Student: What surface does this minibinder cover on its target, the phage gp6-like head-tail connector protein from Vallitalea?

Target: MIVALEEVKKHLRIETNEDDEIIKLMIGGADSFVRSAVDSEVNENDERAKMVCLFLITDMYENRGLVTEKSNSKIRDIAKMMLLQL

Starting binder: SKEKEERLDVIFEVLWNIPRILSILDSGVDEDSEEFKEAAKIVEEIMTKLEEKMPGFPSLEEIMEELGIKEITKKSLKEILKKIVEFIQNQ

Predicted complex (target, then binder):
């Protein structure tokens, strides 16, 4: 995994365990997105790859209570552009 | 490639919907509610796209059979979501 549960919780300043299950699912999804987007093997210690995962997870976690019928193509495209900087 | 872009779009859609679905499932709504029915519908729509865009991806029915699930409940839908992410990670 590019990011661990405790890294995400530290980044989001989460001090409880109530959302651990949702965060783990978001970590798995973000990890898969980054690994699928990069043609080469991803270095799990690459700070840029970590930043992309944290960017995705932060947006989804902070917006988890918002009901919207549209996927957020802007966030996807920003994440893809960040991965091109690698 | 065009195939790679389509896979990325589907993976992102799964990722974007996870917090919405889990928010509904963690609420106090019952399984007769419109909110729960919407959560189940979103999972079915995601599965349709995964089957179309990711060759060899299991169907919803195959996932349910593997997990021993006969009915869609708040608990079983969450387990289905976990399995979906697991399959994506193993691609």
């Amino acid at each position: 995994m590019i990011v661990a549960l405790e890294e995400v919780k530290k980044h989001l300043r989460i001090e409880t365990n109530e959302d651990d299950e949702i965060i783990k699912l978001m970590i798995g999804g973000a990890d898969s997105f980054v690994r699928s987007a990069v043609d080469s093997e991803v270095n799990e210690n690459d700070e840029r790859a970590k930043m992309v995962c944290l960017f995705l997870i932060t947006d989804m976690y902070e917006n988890r209570g918002l009901v919207t019928e549209k996927s957020n193509s802007k966030i996807r495209d920003i994440a893809k552009m960040m991965l091109l900087q690698l | 490639s065009k195939e790679k872009e389509e896979r990325l779009d589907v993976i992102f859609e799964v990722l974007w919907n996870i917090p919405r679905i889990l928010s509904i499932l963690d609420s106090g709504v019952d399984e007769d509610s419109e909110e729960f029915k919407e959560a189940a519908k979103i999972v079915e729509e995601i599965m349709t796209k995964l089957e179309e865009k990711m060759p060899g991806f299991p169907s919803l029915e195959e996932i349910m059979e593997e997990l021993g699930i006969k009915e869609i409940t708040k608990k079983s839908l969450k387990e289905i979501l976990k399995k979906i992410v697991e399959f994506i990670q193993n691609q």

Tutor: A mostly helical face, with a hydrophobic middle around target F33, L56 and M60 and charged edges at E21, D39, R76 and K80. The binder's first helix lies across it, and its fourth meets target E21, L25 and G28. All structures and binding outcomes here are computed, not measured.

Student: Is E5D with V85I deleterious to binding?

Tutor: No, it is predicted to be neutral, so the start remains the current lead. In helix 1, the shorter aspartate loses a salt bridge to target K80. In helix 4, isoleucine rests on target L25 and G28 just as valine does.

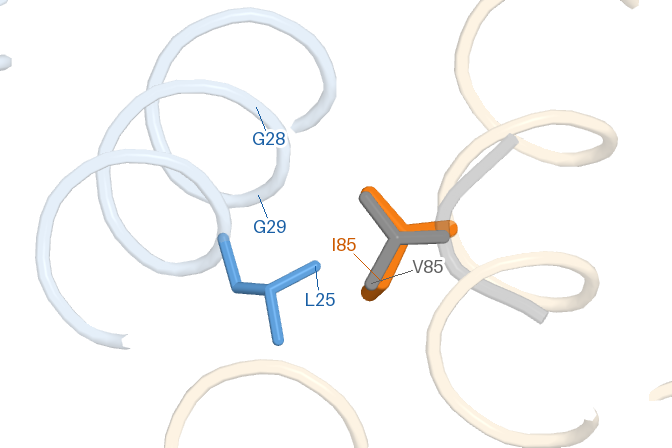
V85I beside target L25, G28 and G29, with the old side chain gray, the new one orange and target residues blue. Each close-up shows one of several predicted models, with close polar atoms joined by dashes; the discussion ignores those that don't recur across predictions.

Student: What do L8A and I11K do to binding?

Tutor: They enhance predicted binding, and this variant becomes the current lead. On helix 1, alanine keeps leucine's contacts with target F33, S36 and A37 but leaves K80. Lysine still lies against target F33 and adds hydrogen bonds to S32 and S36, while binder K4 loses its salt bridge to target D39. Lysine's greasy stem and polar tip plausibly suit this mixed patch, though neither swap is isolated.

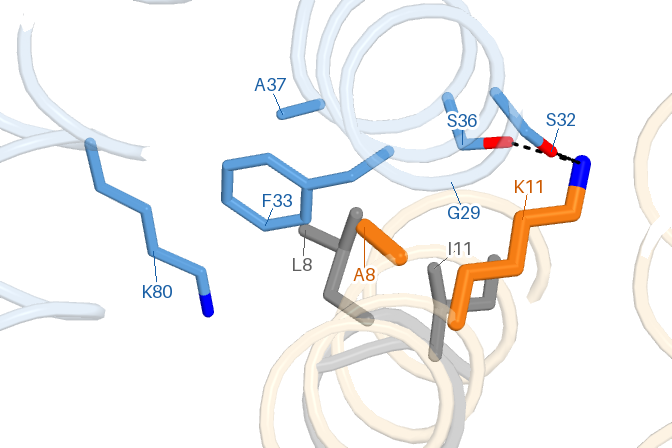
L8A and I11K with target S32, F33, S36, A37 and K80.

Student: Can I order R7G with F12Y without worrying about losing binding?

Tutor: No, predicted binding drops sharply, and the binder has no reliable placement. In the current lead, R7 only grazes target S36, while F12 nestles among target F33, L56, M60, N72, I75 and R76. An added hydroxyl may fit poorly there, and glycine may loosen helix 1.

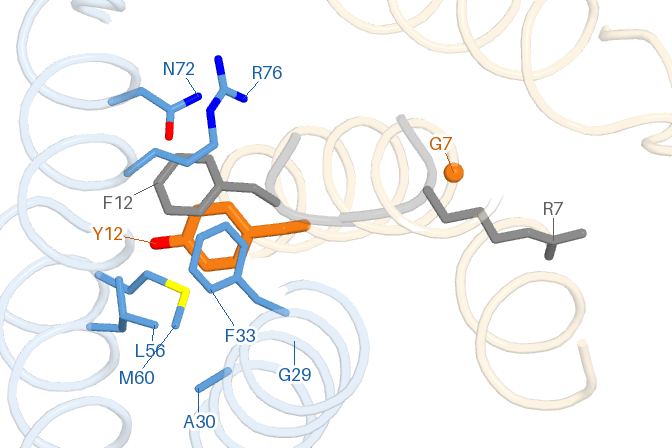
F12Y and R7G with target F33, L56, M60, N72 and R76.

Student: Which way does binding move with E5R and D9H?

Tutor: Steeply downward in the prediction, with no dependable bound arrangement. Binder E5 has no steady partner in the current lead, but D9 lies against target R76 and forms a salt bridge with K80. Removing acids and adding arginine near that basic edge is plausibly unfavorable.

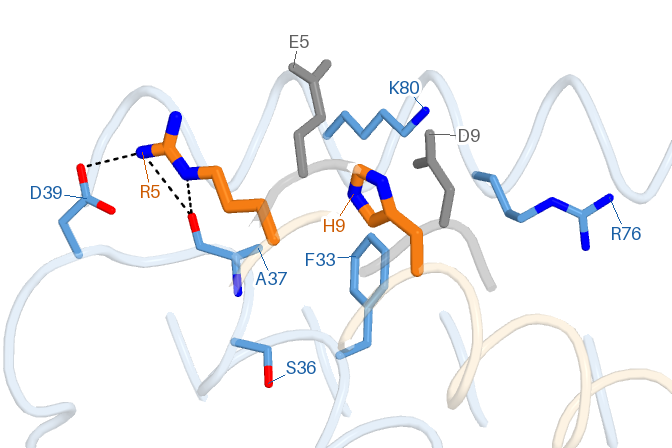
D9H and E5R with target D39, R76 and K80.

Student: Does Q89Y make this a better binder?

Tutor: No, it is predicted to be far worse. Q89, on helix 4, sits against target G28. A bulky ring may not fit there, but the modelled complex is too uncertain to show why.

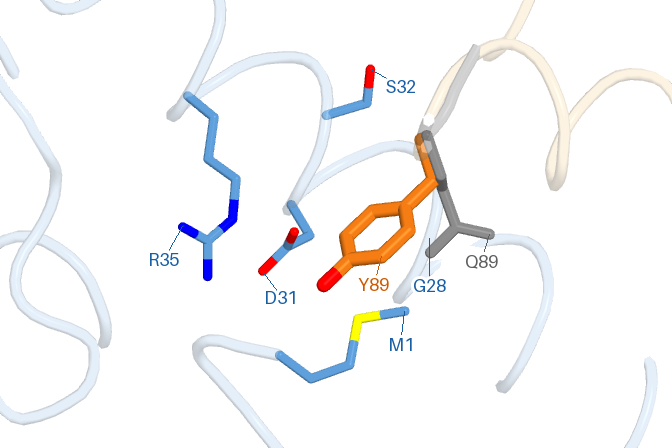
Q89Y with target G28, D31, S32 and R35.

Student: Any binding penalty from F12L?

Tutor: Yes, a large predicted penalty, and the binder's position becomes unclear. Leucine is still hydrophobic, so this lone swap suggests that the pocket between target F33 and I75 needs phenylalanine's size or flat shape.

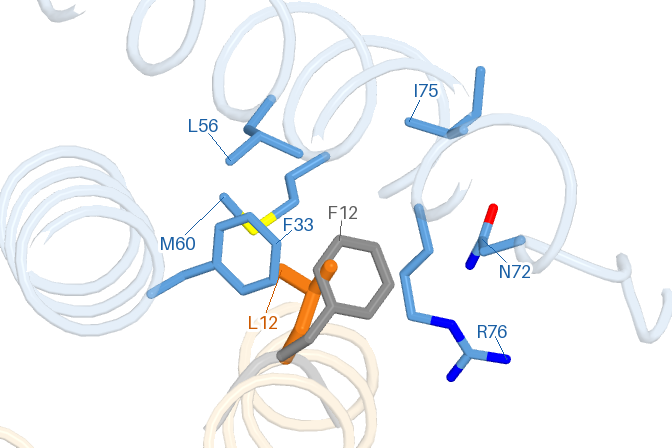
F12L with target F33, L56, M60, N72, I75 and R76.

Student: Is L15I with R20Q deleterious?

Tutor: Yes, severely, in the prediction. Binder L15, on helix 1, touches target M26, G29, A30, L56 and M60, whereas isoleucine keeps only G29 and M60. Binder R20 rests on target G65, while glutamine merely brushes that loop. Isoleucine's branching near the backbone may spoil the fit, but either swap could contribute.

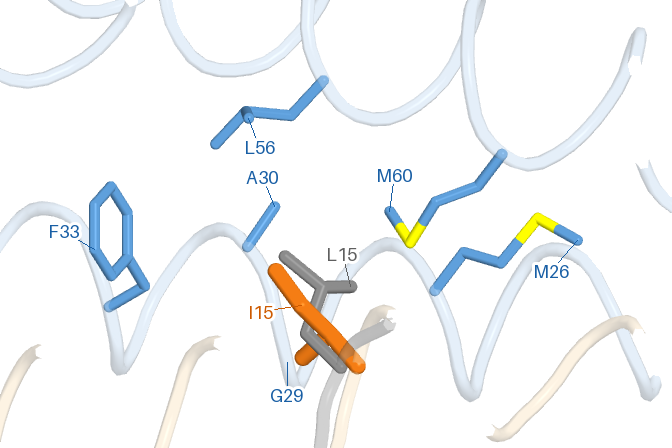
L15I with target M26, G29, A30, L56 and M60.

Student: Explain what L15M and L22T do to binding.

Tutor: They enhance computed binding, and both join the current lead. Methionine keeps target G29, A30, L56 and M60 but loses M26. Farther along helix 1, threonine keeps target I22 but loses L25. A flexible methionine may settle more comfortably, though the contacts alone don't explain the gain.

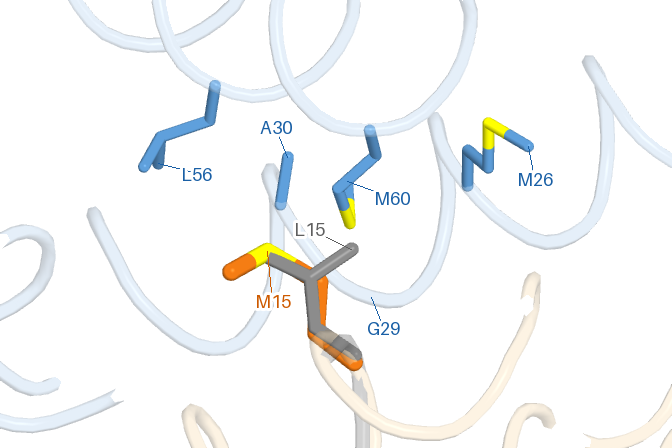
L15M with target M26, G29, A30, L56 and M60.

Student: Could I order F12E with W16L and expect to keep binding?

Tutor: No, expect a steep drop, with no credible complex predicted. Binder F12 fills a largely hydrophobic pocket, and W16, a helical turn away, covers target M60, N72 and I75. Burying glutamate's charge is probably costly, though leucine's share is unknown.

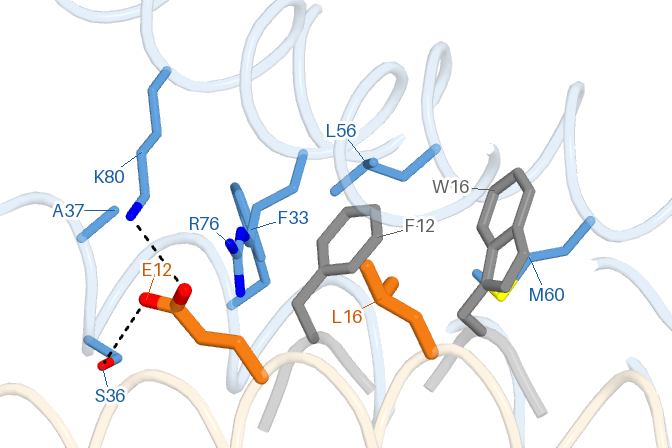
F12E and W16L with target F33, L56, M60 and R76.

Student: For K4L with S23Q, what is the direction of any change?

Tutor: No clear change is predicted, so the current lead stays. Leucine gives up K4's contact with target S36 and its hydrogen bond to the V38 backbone, which suggests these are dispensable. Binder position 23 only skims target R64 and G65 with either side chain.

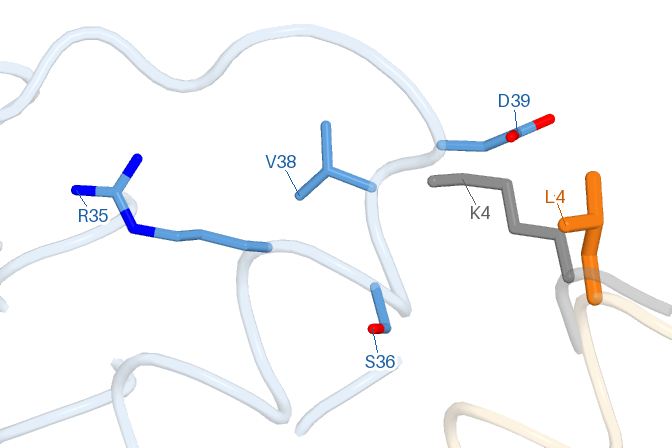
K4L with target R35, S36, V38 and D39.

Student: Do I18V and R20W make a better binder?

Tutor: No, a much worse one by prediction, without a trustworthy placement. Binder I18 leans on target L25 and M26, while R20 hardly reaches target V67. Valine may leave a gap, or tryptophan may crowd the loop.

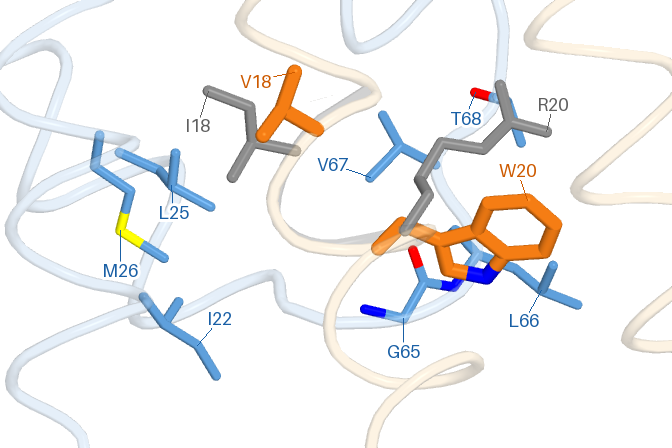
R20W and I18V with target L25, M26, G65 and V67.

Student: Any penalty from P19Q, K82Y and Q89H together?

Tutor: Yes, a heavy computed penalty, and the new contacts are unresolved. In the current lead, P19 fits against target M60 and R64, K82 pairs with target E21 and touches L25, and Q89 meets target G28. Both contacting helices change, so no single swap can take the blame.

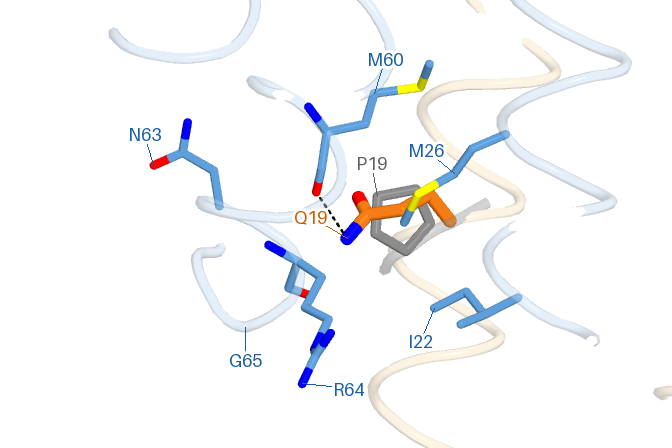
P19Q with target M26, M60, N63 and R64.

Student: Is F12I with M15I harmful to binding?

Tutor: Yes, it is predicted to be very harmful, leaving no convincing bound structure. Binder F12 and M15 together cover the hydrophobic middle, including target F33, L56 and M60. Isoleucine may lack their reach, which fits the earlier losses with F12L and the variant containing L15I.

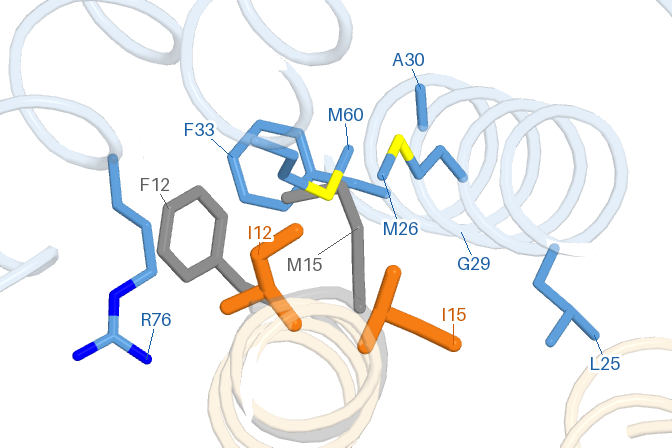
M15I and F12I with target G29, A30, F33 and M60.

Student: What does K78F do to binding?

Tutor: It enhances modelled binding and enters the current lead. This helix 4 lysine scarcely meets target E21 by now, whereas phenylalanine lies against both E21 and L25. The ring probably helps by covering exposed nonpolar surface.

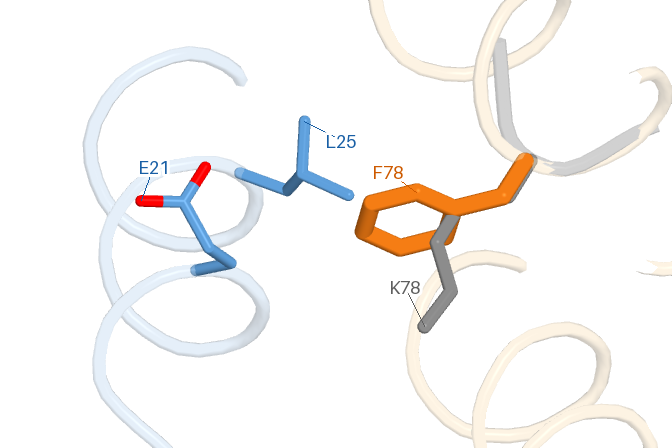
K78F with target E21 and L25.

Student: Can I order W16L with P19Y without risking binding?

Tutor: No, predicted binding falls a long way, and where the binder sits becomes uncertain. Binder W16 spans target M60, V67, S71, N72 and I75, while P19 tucks against target M26, M60 and R64. Tyrosine may be too large for proline's niche, though leucine could also hurt.

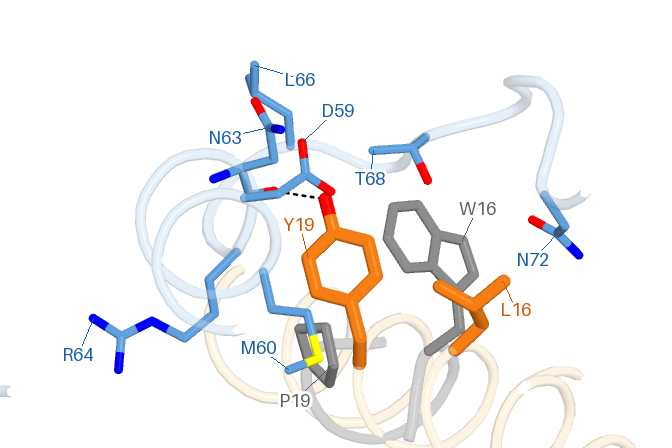
P19Y and W16L with target M60, N63, R64 and N72.

Student: Which direction does binding take with W16M, K82Q and I88M?

Tutor: Upward in the prediction, and all three pass into the current lead. M16 retains only target N72, so tryptophan's broad contact appears unnecessary. Q82 keeps target L25 and adds a hydrogen bond to E21. M88, on helix 4, keeps its backbone hydrogen bond to target S32 but loses the packing there. Binder K11 and M15 also gain contact with target F33, while salt bridges to target K80 disappear. The middle may seat better, but the credit can't be divided.

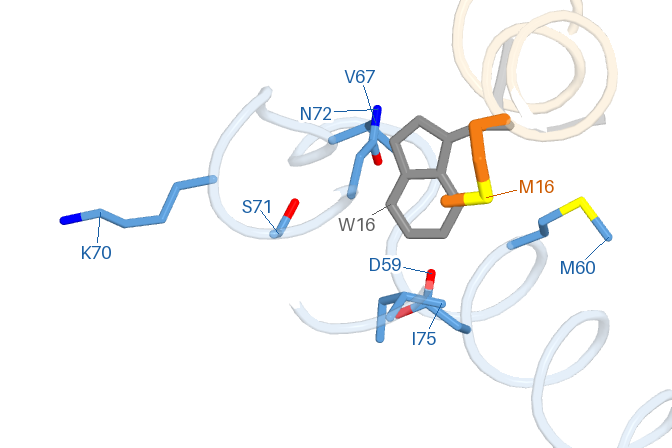
W16M with target M60, V67, S71, N72 and I75.

Student: Is the binder better with E13D and P19G?

Tutor: No, it is predicted to be worse. Binder E13 has no steady partner, and aspartate gains a salt bridge to target R76. However, proline's packing against target M60, R64 and V67 gives way to glycine's faint contact with M26, M60 and R64.

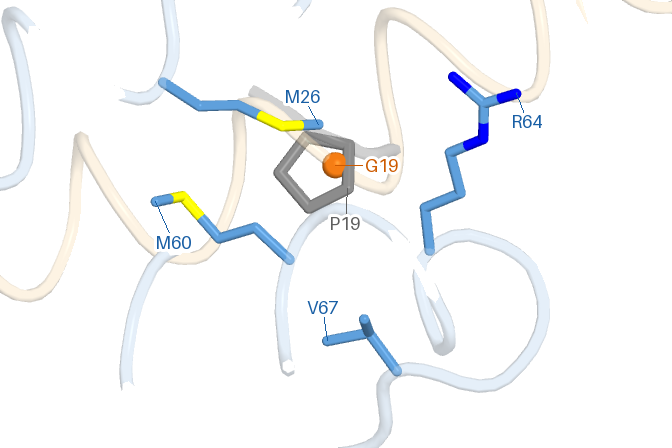
P19G with target M26, M60, R64 and V67.

Student: Any penalty from P19G alone?

Tutor: Yes, a predicted penalty, with the same packing lost. Glycine is therefore enough to cause a setback without E13D, probably because it leaves the space of proline's ring empty. The current lead stays.

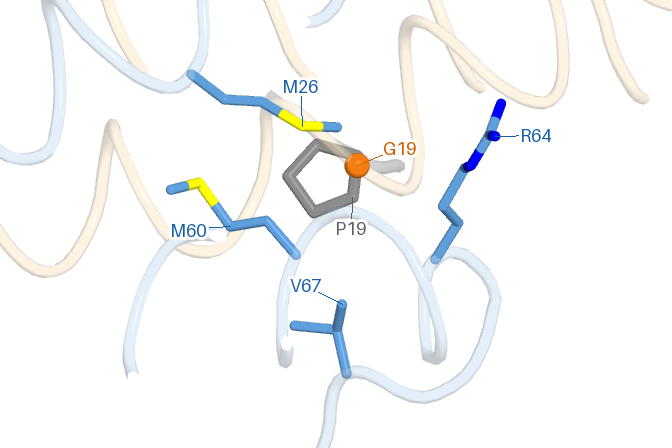
P19G beside target M26, M60, R64 and V67.

Student: Which design comes out best overall?

Tutor: The one carrying L8A, I11K, L15M, W16M, L22T, K78F, K82Q and I88M. It is predicted to bind far better than the start, with a confidently modelled interface.

Final binder: SKEKEERADVKFEVMMNIPRITSILDSGVDEDSEEFKEAAKIVEEIMTKLEEKMPGFPSLEEIMEELGIKEITKKSLFEILQKIVEFMQNQ

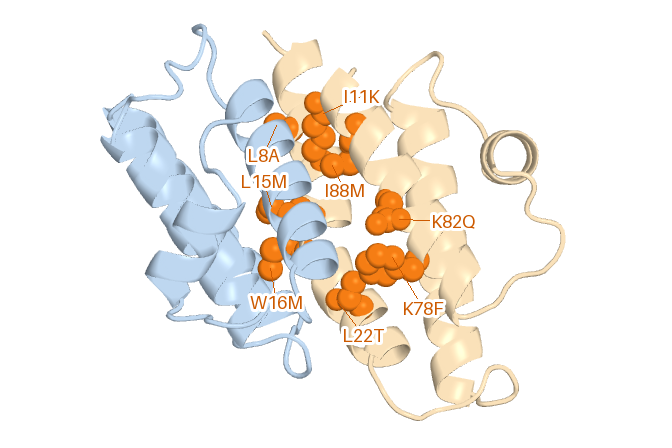
The whole final complex, with the target pale blue, the binder pale orange and side chains that differ from the start as orange spheres.

Student: So what does this target want from a binder?

Tutor: The predictions favor a closely fitted hydrophobic core on helix 1: phenylalanine at 12 against target F33 and I75, methionine or leucine at 15 over target G29, A30, L56 and M60, and compact proline at 19 against target M60 and R64. On helix 4, they favor phenylalanine at 78 over target L25 and glutamine at 89 beside target G28. Single swaps support positions 12, 19, 78 and 89.

Around that core, on the weaker evidence of combined swaps, they favor alanine at 8, lysine at 11 reaching target S32 and S36, aspartate at 9 near target R76, isoleucine at 18 on target L25 and M26, and a hydrogen-bonding side chain at 82 for target E21. Binder positions 4, 5, 23 and 85 appear more tolerant.

They argue against leucine at 12, glycine at 19 and tyrosine at 89. Less directly, they also disfavor the other replacements tried at 12, isoleucine at 15 and larger residues at 19. On this surface, a hydrophobic side chain seems to help only when its shape also fits.